Interviewer: The target is a transcriptional repressor from Chloroflexota: MSELESVIRRLEELDHRITPSRVAVIAAVLSHSGHFSVEDIIRQARAVGRATVFRTMRLLTDADVVCRVLLEDGSLHYRVSRRGHHHHLVCVSCGNVQDLDECVVGDLVRELAAATEYEIEGHWLEFYGRCSTCRSPVAVAARP

The starting antibody Fv is: VH: QVQLQESGPGLVKPSQTLSLTCSFSGFSLSGRGLGIGWIRQPSGKGLEWLAYISWSGSIYYNPSLKSRLTISKDTSKNQVSLKITSVTAADTAVYFCARFIGSVIDYWGQGTLVTVSS VL: DIQMTQSTSSLSASVGDRVTITCRASQRISYLLAWYQQKPGKAVKLLIYYIDLLESGVPSRFSGSGSGTDYTLTISSLQQEDFATYFCQQGRNNRFTFGQGTKLEIK

Structure prediction before any mutation:
């Protein structure tokens, strides 16, 4: 079963209506190995109206098929989800996105909930820097 | 721009192995949901899918021909190869390589004729 | 495997005609149906994908429809350049099968 068919089945199990236009959006999303914008998907799925692309992206986000990636310049991108809760290291030079383990943030969220007496219902956490390929050897050496 | 080009022997003798190479440009096979496949068309007949290899390296063969087919990729060279063993006159056809996005074939090569003859 | 049947192997028509080409699947194929155009000496060209979506650069006189097992390609006003062979294709479970083709000829 193809990745496209797996996503379609997952959405059908969640009682979402599937249409040719939504299939085209899913296929365009799955063609990316990195992050992409909604405008990238609109350009790829030319036969699909803009409103349908936005609604389908929301549906895919809610179903954890994609996750949001906020770039340093404030632009909103997306990426095909890697299992579970999503936090990212974003390279400001090449745009590479690396997933962080959920346990990095889990203890902080629990401590914050306890300290504030909030029932915390969500968060968004991105880190910005330069990946191992893009970092300056001089800059790295200056931070022992 | 996306381009695909088949190369092959033109003429192959019965019982030999047919080897085909697809060279492609304008995209990387590292994109999710992408793949390269092979389709053939005997003279005056319809299209028959042979094999497909995905970006992740997953391989799918036409079940009626599976025992005779081998598909492989060389990502560093942007090439996909197909081998068909024990060829007969029934394998005479135009062979196409093509790019798949999911189930959709959005770009086809021009095709290369392979004739199986003594 | 899912067999795709185009019961009409050849169809004659005149410029300006409305032409319908049909394709039947041996079982449900979900949304994974496409139509291709083949002309001698030219690369095969994608026309319609996912049943009814028009590929970029394809004239709006081409349209697709269907559901379940029965699918159609329609040319609303036939042009000289539309005389070609047309194939449907399904892609369920990473197994791709084509209809036999329908050759559209000048009447």
């Amino acid at each position: 079963m193809s990745e496209l068919e797996s996503v379609i089945r997952r959405l059908e199990e969640l009682d979402h209506r599937i249409t040719p236009s939504r299939v085209a959006v899913i296929a365009a999303v799955l063609s990316h190995s990195g992050h992409f914008s909604v405008e990238d998907i609109i350009r790829q799925a030319r036969a699909v109206g803009r409103a349908t692309v936005f609604r389908t992206m929301r549906l895919l986000t809610d179903a954890d098929v994609v996750c949001r990636v906020l770039l340093e310049d404030g632009s909103l991108h997306y990426r095909v989800s890697r299992r579970g809760h999503h936090h990212h290291l974003v390279c400001v030079s090449c745009g590479n996105v690396q997933d962080l383990d959920e346990c990095v943030v889990g203890d902080l969220v629990r401590e914050l909930a306890a300290a504030t007496e909030y029932e915390i219902e969500g968060h968004w956490l991105e880190f910005y820097g330069r990946c191992s390929t893009c970092r300056s050897p001089v800059a790295v050496a200056a931070r022992p | 721009q996306v381009q695909l080009q088949e190369s092959g022997p033109g003429l192959v003798k019965p019982s030999q192995t047919l080897s085909l190479t697809c060279s492609f440009s304008g995209f990387s096979l590292s994109g999710r949901g992408l793949g390269i496949g092979w389709i053939r068309q005997p003279s005056g007949k319809g299209l028959e899918w042979l094999a497909y290899i995905s970006w992740s390296g997953s391989i799918y063969y036409n079940p009626s021909l599976k025992s005779r087919l081998t598909i492989s990729k060389d990502t560093s060279k942007n090439q996909v190869s197909l081998k068909i063993t024990s060829v007969t006159a029934a394998d005479t056809a135009v062979y196409f390589c093509a790019r798949f996005i999911g189930s959709v074939i959005d770009y086809w090569g021009q095709g290369t004729l392979v004739t199986v003859s003594s | 495997d899912i067999q795709m049947t185009q019961s009409t192997s050849s169809l004659s028509a005149s410029v300006g005609d409305r032409v319908t080409i049909t394709c039947r699947a041996s079982q449900r194929i979900s949304y994974l149906l496409a139509w291709y155009q083949q002309k001698p000496g030219k690369a095969v060209k994608l026309l319609i994908y996912y049943i009814d979506l028009l590929e970029s650069g394809v004239p709006s006189r081409f349209s697709g429809s269907g559901s379940g097992t029965d699918y159609t390609l329609t040319i609303s006003s036939l042009q000289q350049e539309d005389f070609a062979t047309y194939f449907c294709q399904q892609g369920r479970n990473n197994r791709f099968t084509f209809g036999q083709g329908t050759k559209l000829e000048i009447k």

Designer: Every structure and binding effect we discuss is a computed prediction, not a measurement.

Interviewer: Numbering each chain sequentially, the first round pairs heavy-chain W55H with light-chain N94Y. The tryptophan grazes target E3, and the asparagine rests against target S2. Does predicted affinity go up or down?

Designer: Down sharply, so the start remains the parent sequence. There is no reliable bound structure to explain the loss, and neither change can be singled out.

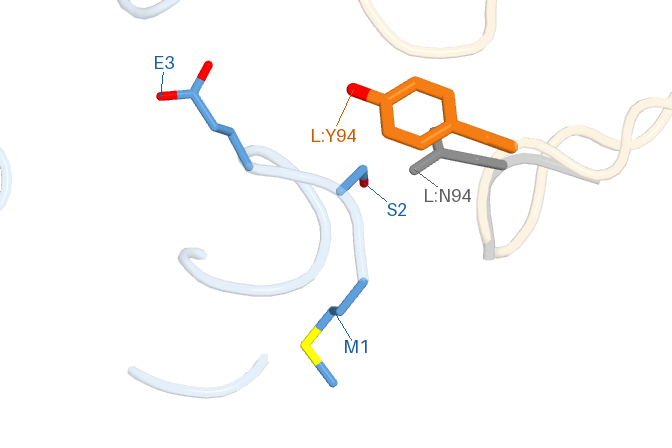
Light-chain N94Y is shown near target M1, S2 and E3, with the old side chain gray, the new one orange and target residues blue. Dashes in these pictures mark polar contacts in a single prediction; some don't hold up in repeat predictions, and the text doesn't count them.

Interviewer: Light-chain L53, in CDR-L2, lies against target P20 and A47. With L53M, would the modelled binder hold on more firmly?

Designer: No, far less firmly, and its placement becomes uncertain. Both residues are hydrophobic, so leucine's compact, branched shape may be what fits here.

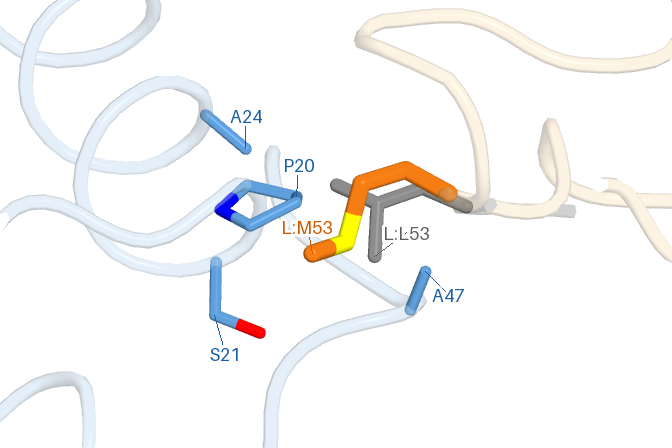
Light-chain L53M is overlaid on the parent's pose beside target P20, S21, A24 and A47.

Interviewer: Light-chain Y31, in CDR-L1, covers target I18, T19, P20 and V23 and hydrogen-bonds to the I18 backbone. Could Y31N boost binding?

Designer: No, predicted binding falls steeply, with no dependable pose. Asparagine is probably too short and polar to cover this largely nonpolar patch.

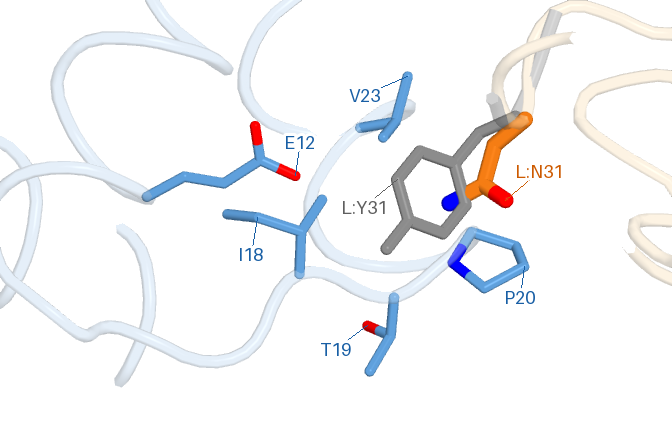
Light-chain Y31N is overlaid on the parent's pose near target E12, I18, T19, P20 and V23.

Interviewer: Heavy-chain G31 brushes target S31 and S33, while light-chain E55 makes no consistent contact. Would heavy-chain G31T with light-chain E55Q strengthen the grip?

Designer: No, the computed grip weakens greatly, and no clear pose emerges. Threonine might strain CDR-H1, or the lost charge might matter, but the contacts cannot say.

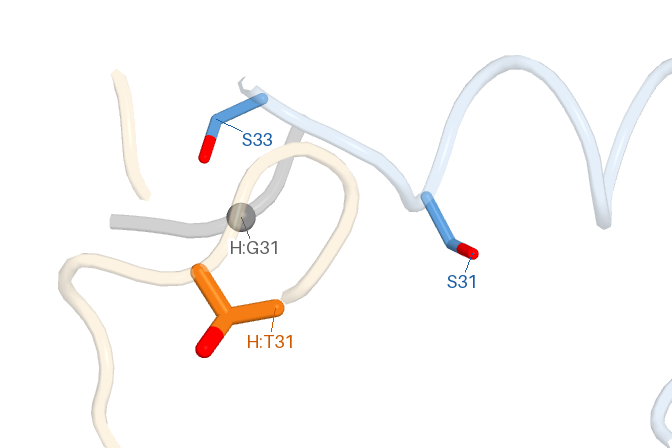
Heavy-chain G31T is overlaid on the parent's pose beside target S31 and S33.

Interviewer: Heavy-chain S54, in CDR-H2, has no lasting contact with the target. Which way does S54D push affinity?

Designer: Up, by a large predicted margin, so it enters the parent sequence. Aspartate makes no lasting contact either. Heavy-chain R32 loses its backbone hydrogen bond with target S31 and its contact with V80, while light-chain Y50 leaves target L4. None of that explains the gain.

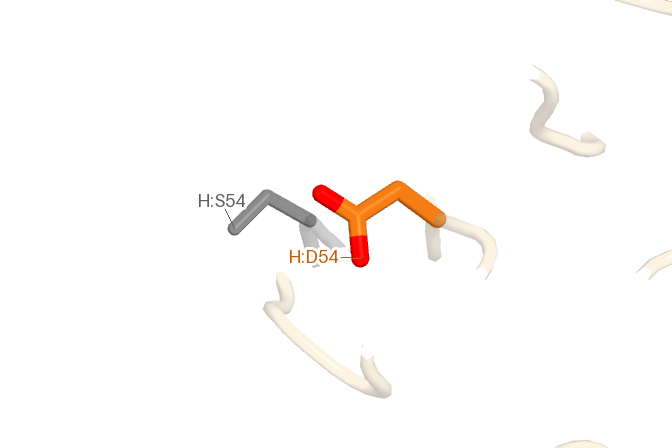
Heavy-chain S54D is shown with no target residue close enough to draw.

Interviewer: Light-chain Y50, in CDR-L2, sits against target P20, V23 and A24. With Y50I, would the hold be firmer?

Designer: No, it is predicted to be much looser, with no trustworthy pose. Isoleucine probably cannot replace a broad ring lying along this target helix.

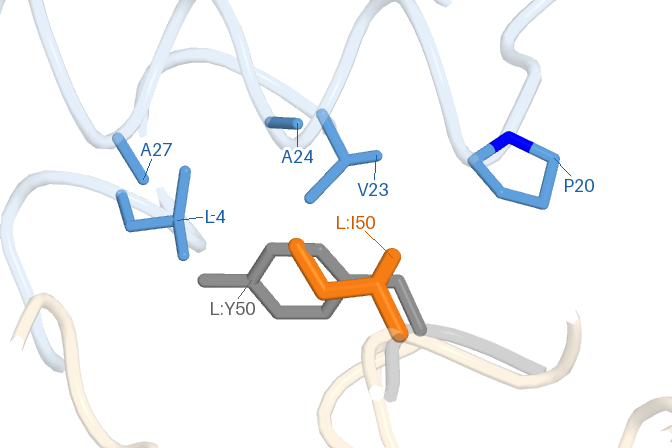
Light-chain Y50I is shown with target L4, P20, V23, A24 and A27.

Interviewer: Heavy-chain I101 has no regular target partner, and light-chain D52 touches target P20. Could heavy-chain I101S with light-chain D52N boost affinity?

Designer: Yes, predicted affinity improves, and both are carried forward. The serine has no regular partner either, and the asparagine still touches P20. A neutral amide may suit proline's nonpolar ring better than a charge does, but either change could be responsible.

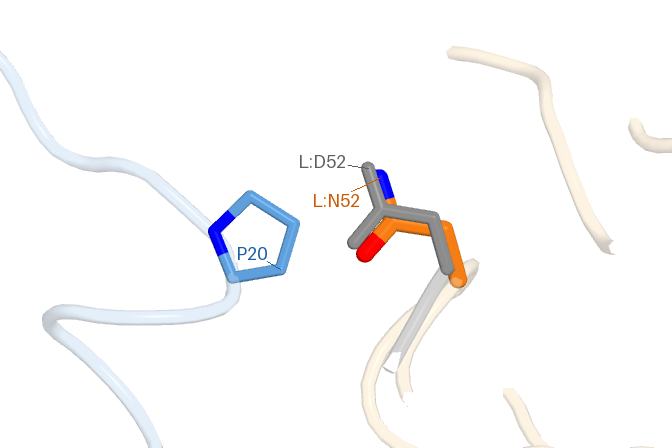
Light-chain D52N is shown beside target P20.

Interviewer: Heavy-chain I36, in CDR-H1, makes no sustained target contact. Would I36V strengthen the grip?

Designer: No, modelled binding stays roughly where it was, so the parent sequence stands. Valine also stays off the target, and losing one carbon seems tolerable.

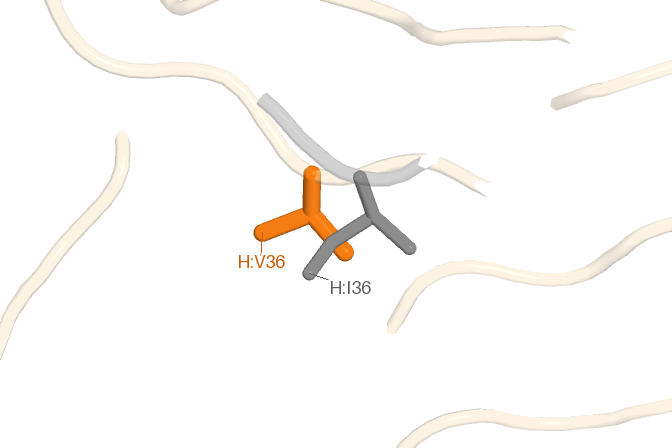
Heavy-chain I36V is shown with no target residue within drawing range.

Interviewer: Heavy-chain G102, in CDR-H3, also lacks a stable contact. Does G102Q move affinity up or down?

Designer: Up in the predictions, and it joins the parent sequence. Glutamine reaches target A27, plausibly adding contact that glycine cannot supply. Meanwhile, heavy-chain R32 picks up target L30, light-chain Y31 gains contact with target T19, and light-chain Y50 loses target P20.

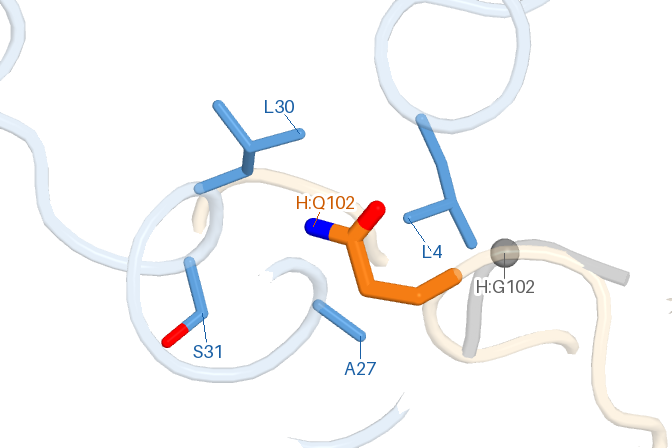
Heavy-chain G102Q is shown with target L4, A27, L30 and S31.

Interviewer: Light-chain L32, in CDR-L1, leans on target E5. With L32F, would the binder hold more firmly?

Designer: No, the computed hold is about the same, so leucine stays. The ring reaches target L4, E5 and I8, and heavy-chain Q102 hydrogen-bonds to the target's A27 backbone. But light-chain Y31 and Y50 lose target T19 and L4 respectively, so gains and losses may cancel.

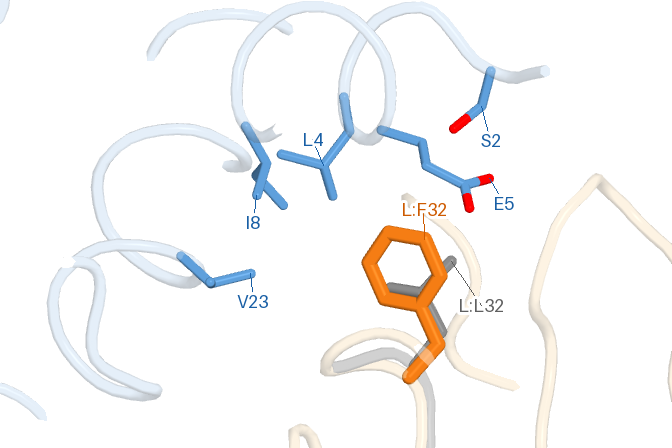
Light-chain L32F is shown with target S2, L4, E5, I8 and V23.

Interviewer: Light-chain Y31 now covers target I8, I18, T19, P20 and V23, still bonding to the I18 backbone. Could Y31M boost binding?

Designer: No, predicted binding stays level, and tyrosine is kept. Methionine touches target T19, P20 and V23 without that hydrogen bond, while light-chain Y50 regains target P20. Set beside the asparagine result, this suggests nonpolar coverage matters more than the bond.

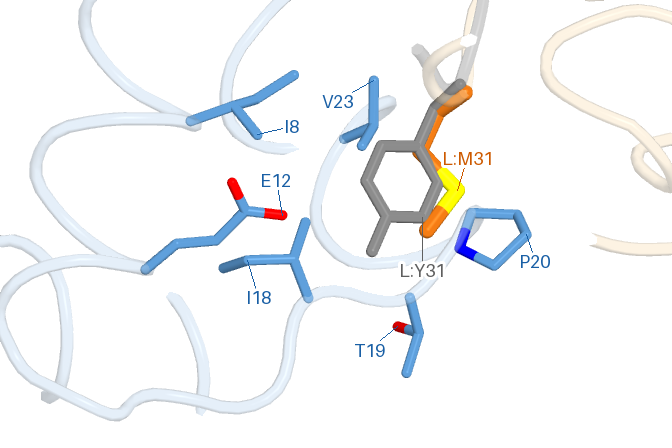
Light-chain Y31M is shown with target I8, E12, I18, T19, P20 and V23.

Interviewer: Light-chain L32 touches target E5, and light-chain I51 touches target P20. Would L32R with I51R strengthen the grip?

Designer: No, the modelled grip is far weaker. That is despite a salt bridge from light-chain R32 to target E5 and a hydrogen bond from heavy-chain Q102 to the target's A27 backbone. Light-chain R51 still meets target P20, but light-chain Y31 loses target I18 and T19, hydrogen bond included. Two bulky, charged residues may disturb the nonpolar packing, though their effects cannot be separated.

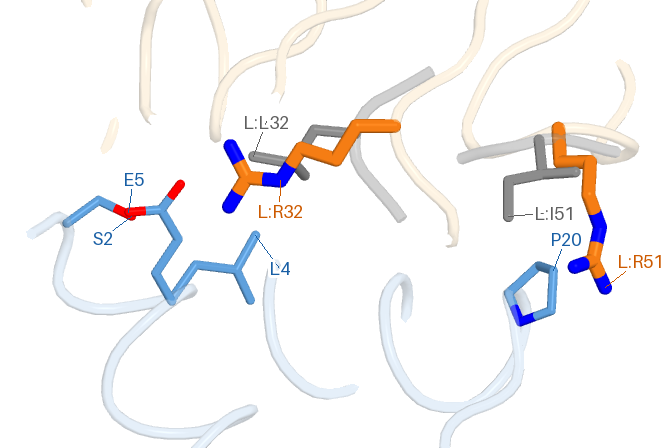
Light-chain L32R and I51R are shown with target S2, L4, E5 and P20.

Interviewer: Heavy-chain S103, in CDR-H3, only skims target S2. Does S103G push affinity up or down?

Designer: Neither, the predictions suggest, so serine remains. Glycine has no steady contact. Heavy-chain Q102 bonds to the target's A27 backbone and light-chain Y50 regains target P20, while light-chain Y31 loses target T19, perhaps an even trade.

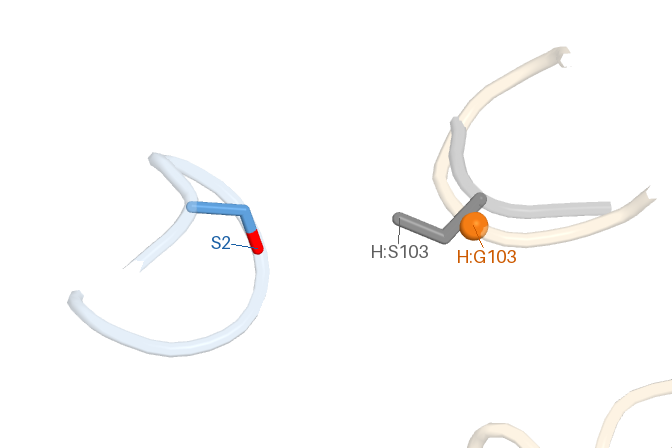
Heavy-chain S103G is shown beside target S2.

Interviewer: Light-chain N94, in CDR-L3, now lightly brushes target M1, S2 and E5. With N94Y alone, would the hold be firmer?

Designer: No, about as firm in the model, and it is not adopted. Tyrosine rests on target S2 without apparent benefit. This points to heavy-chain W55H as the first round's problem, although the parent sequence differs between these rounds.

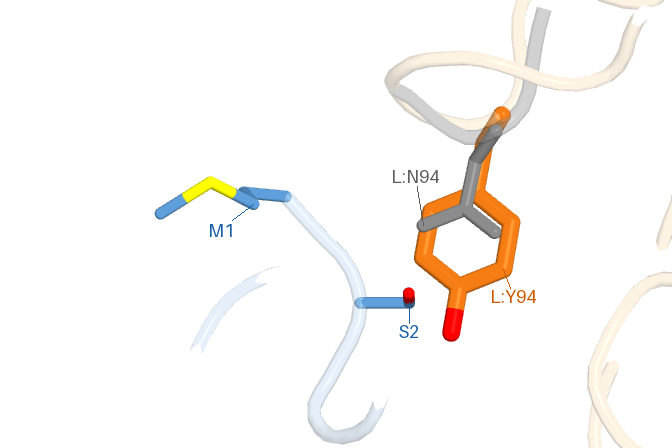
Light-chain N94Y is shown beside target M1 and S2.

Interviewer: Light-chain S56, in CDR-L2, just reaches target R46. Could S56Q boost affinity?

Designer: No, expected affinity stays level, leaving the parent sequence as it is. Glutamine lies against R46 and hydrogen-bonds to it, but such a bond to a loop residue may merely replace one with water.

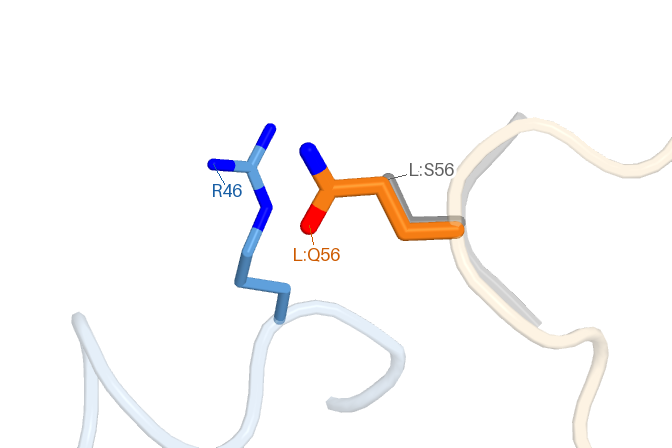
Light-chain S56Q is shown beside target R46.

Interviewer: Which design ranks highest overall?

Designer: The one carrying heavy-chain S54D, I101S and G102Q with light-chain D52N, predicted to bind far better than the start: VH: QVQLQESGPGLVKPSQTLSLTCSFSGFSLSGRGLGIGWIRQPSGKGLEWLAYIDWSGSIYYNPSLKSRLTISKDTSKNQVSLKITSVTAADTAVYFCARFSQSVIDYWGQGTLVTVSS VL: DIQMTQSTSSLSASVGDRVTITCRASQRISYLLAWYQQKPGKAVKLLIYYINLLESGVPSRFSGSGSGTDYTLTISSLQQEDFATYFCQQGRNNRFTFGQGTKLEIK

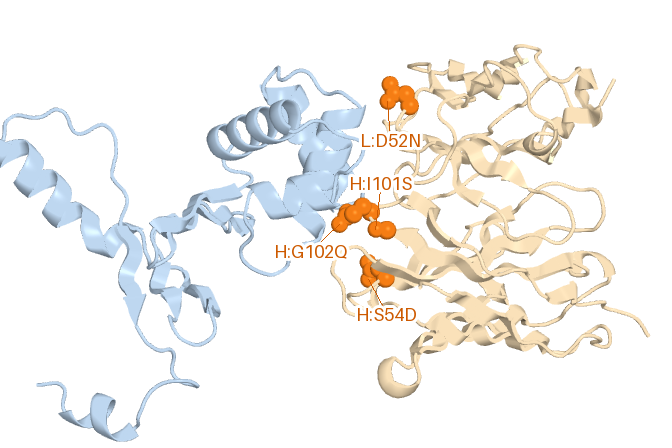
The final complex shows the target in pale blue and the binder in pale orange, with side chains that differ from the start as orange spheres.

Interviewer: What does this target want from a binder?

Designer: The predictions favor nonpolar light-chain coverage around target P20, V23 and A24: tyrosine or methionine at 31, tyrosine at 50 and leucine at 53. Light-chain 32 accepts leucine or phenylalanine beside target E5, which also hydrogen-bonds to the light-chain N93 backbone. Heavy-chain R32 supplies a salt bridge to target E3, and heavy-chain Q102 provides the reach to target A27. Heavy-chain D54 is favored without a direct contact, as is the pairing of heavy-chain S101 with light-chain N52.

They disfavor a short polar residue at light-chain 31, isoleucine at 50, methionine at 53, and arginines together at 32 and 51. Heavy-chain W55 and G31 and light-chain E55 look safest left alone, though that evidence comes from paired changes. An extra hydrogen bond or salt bridge does not by itself ensure better predicted binding.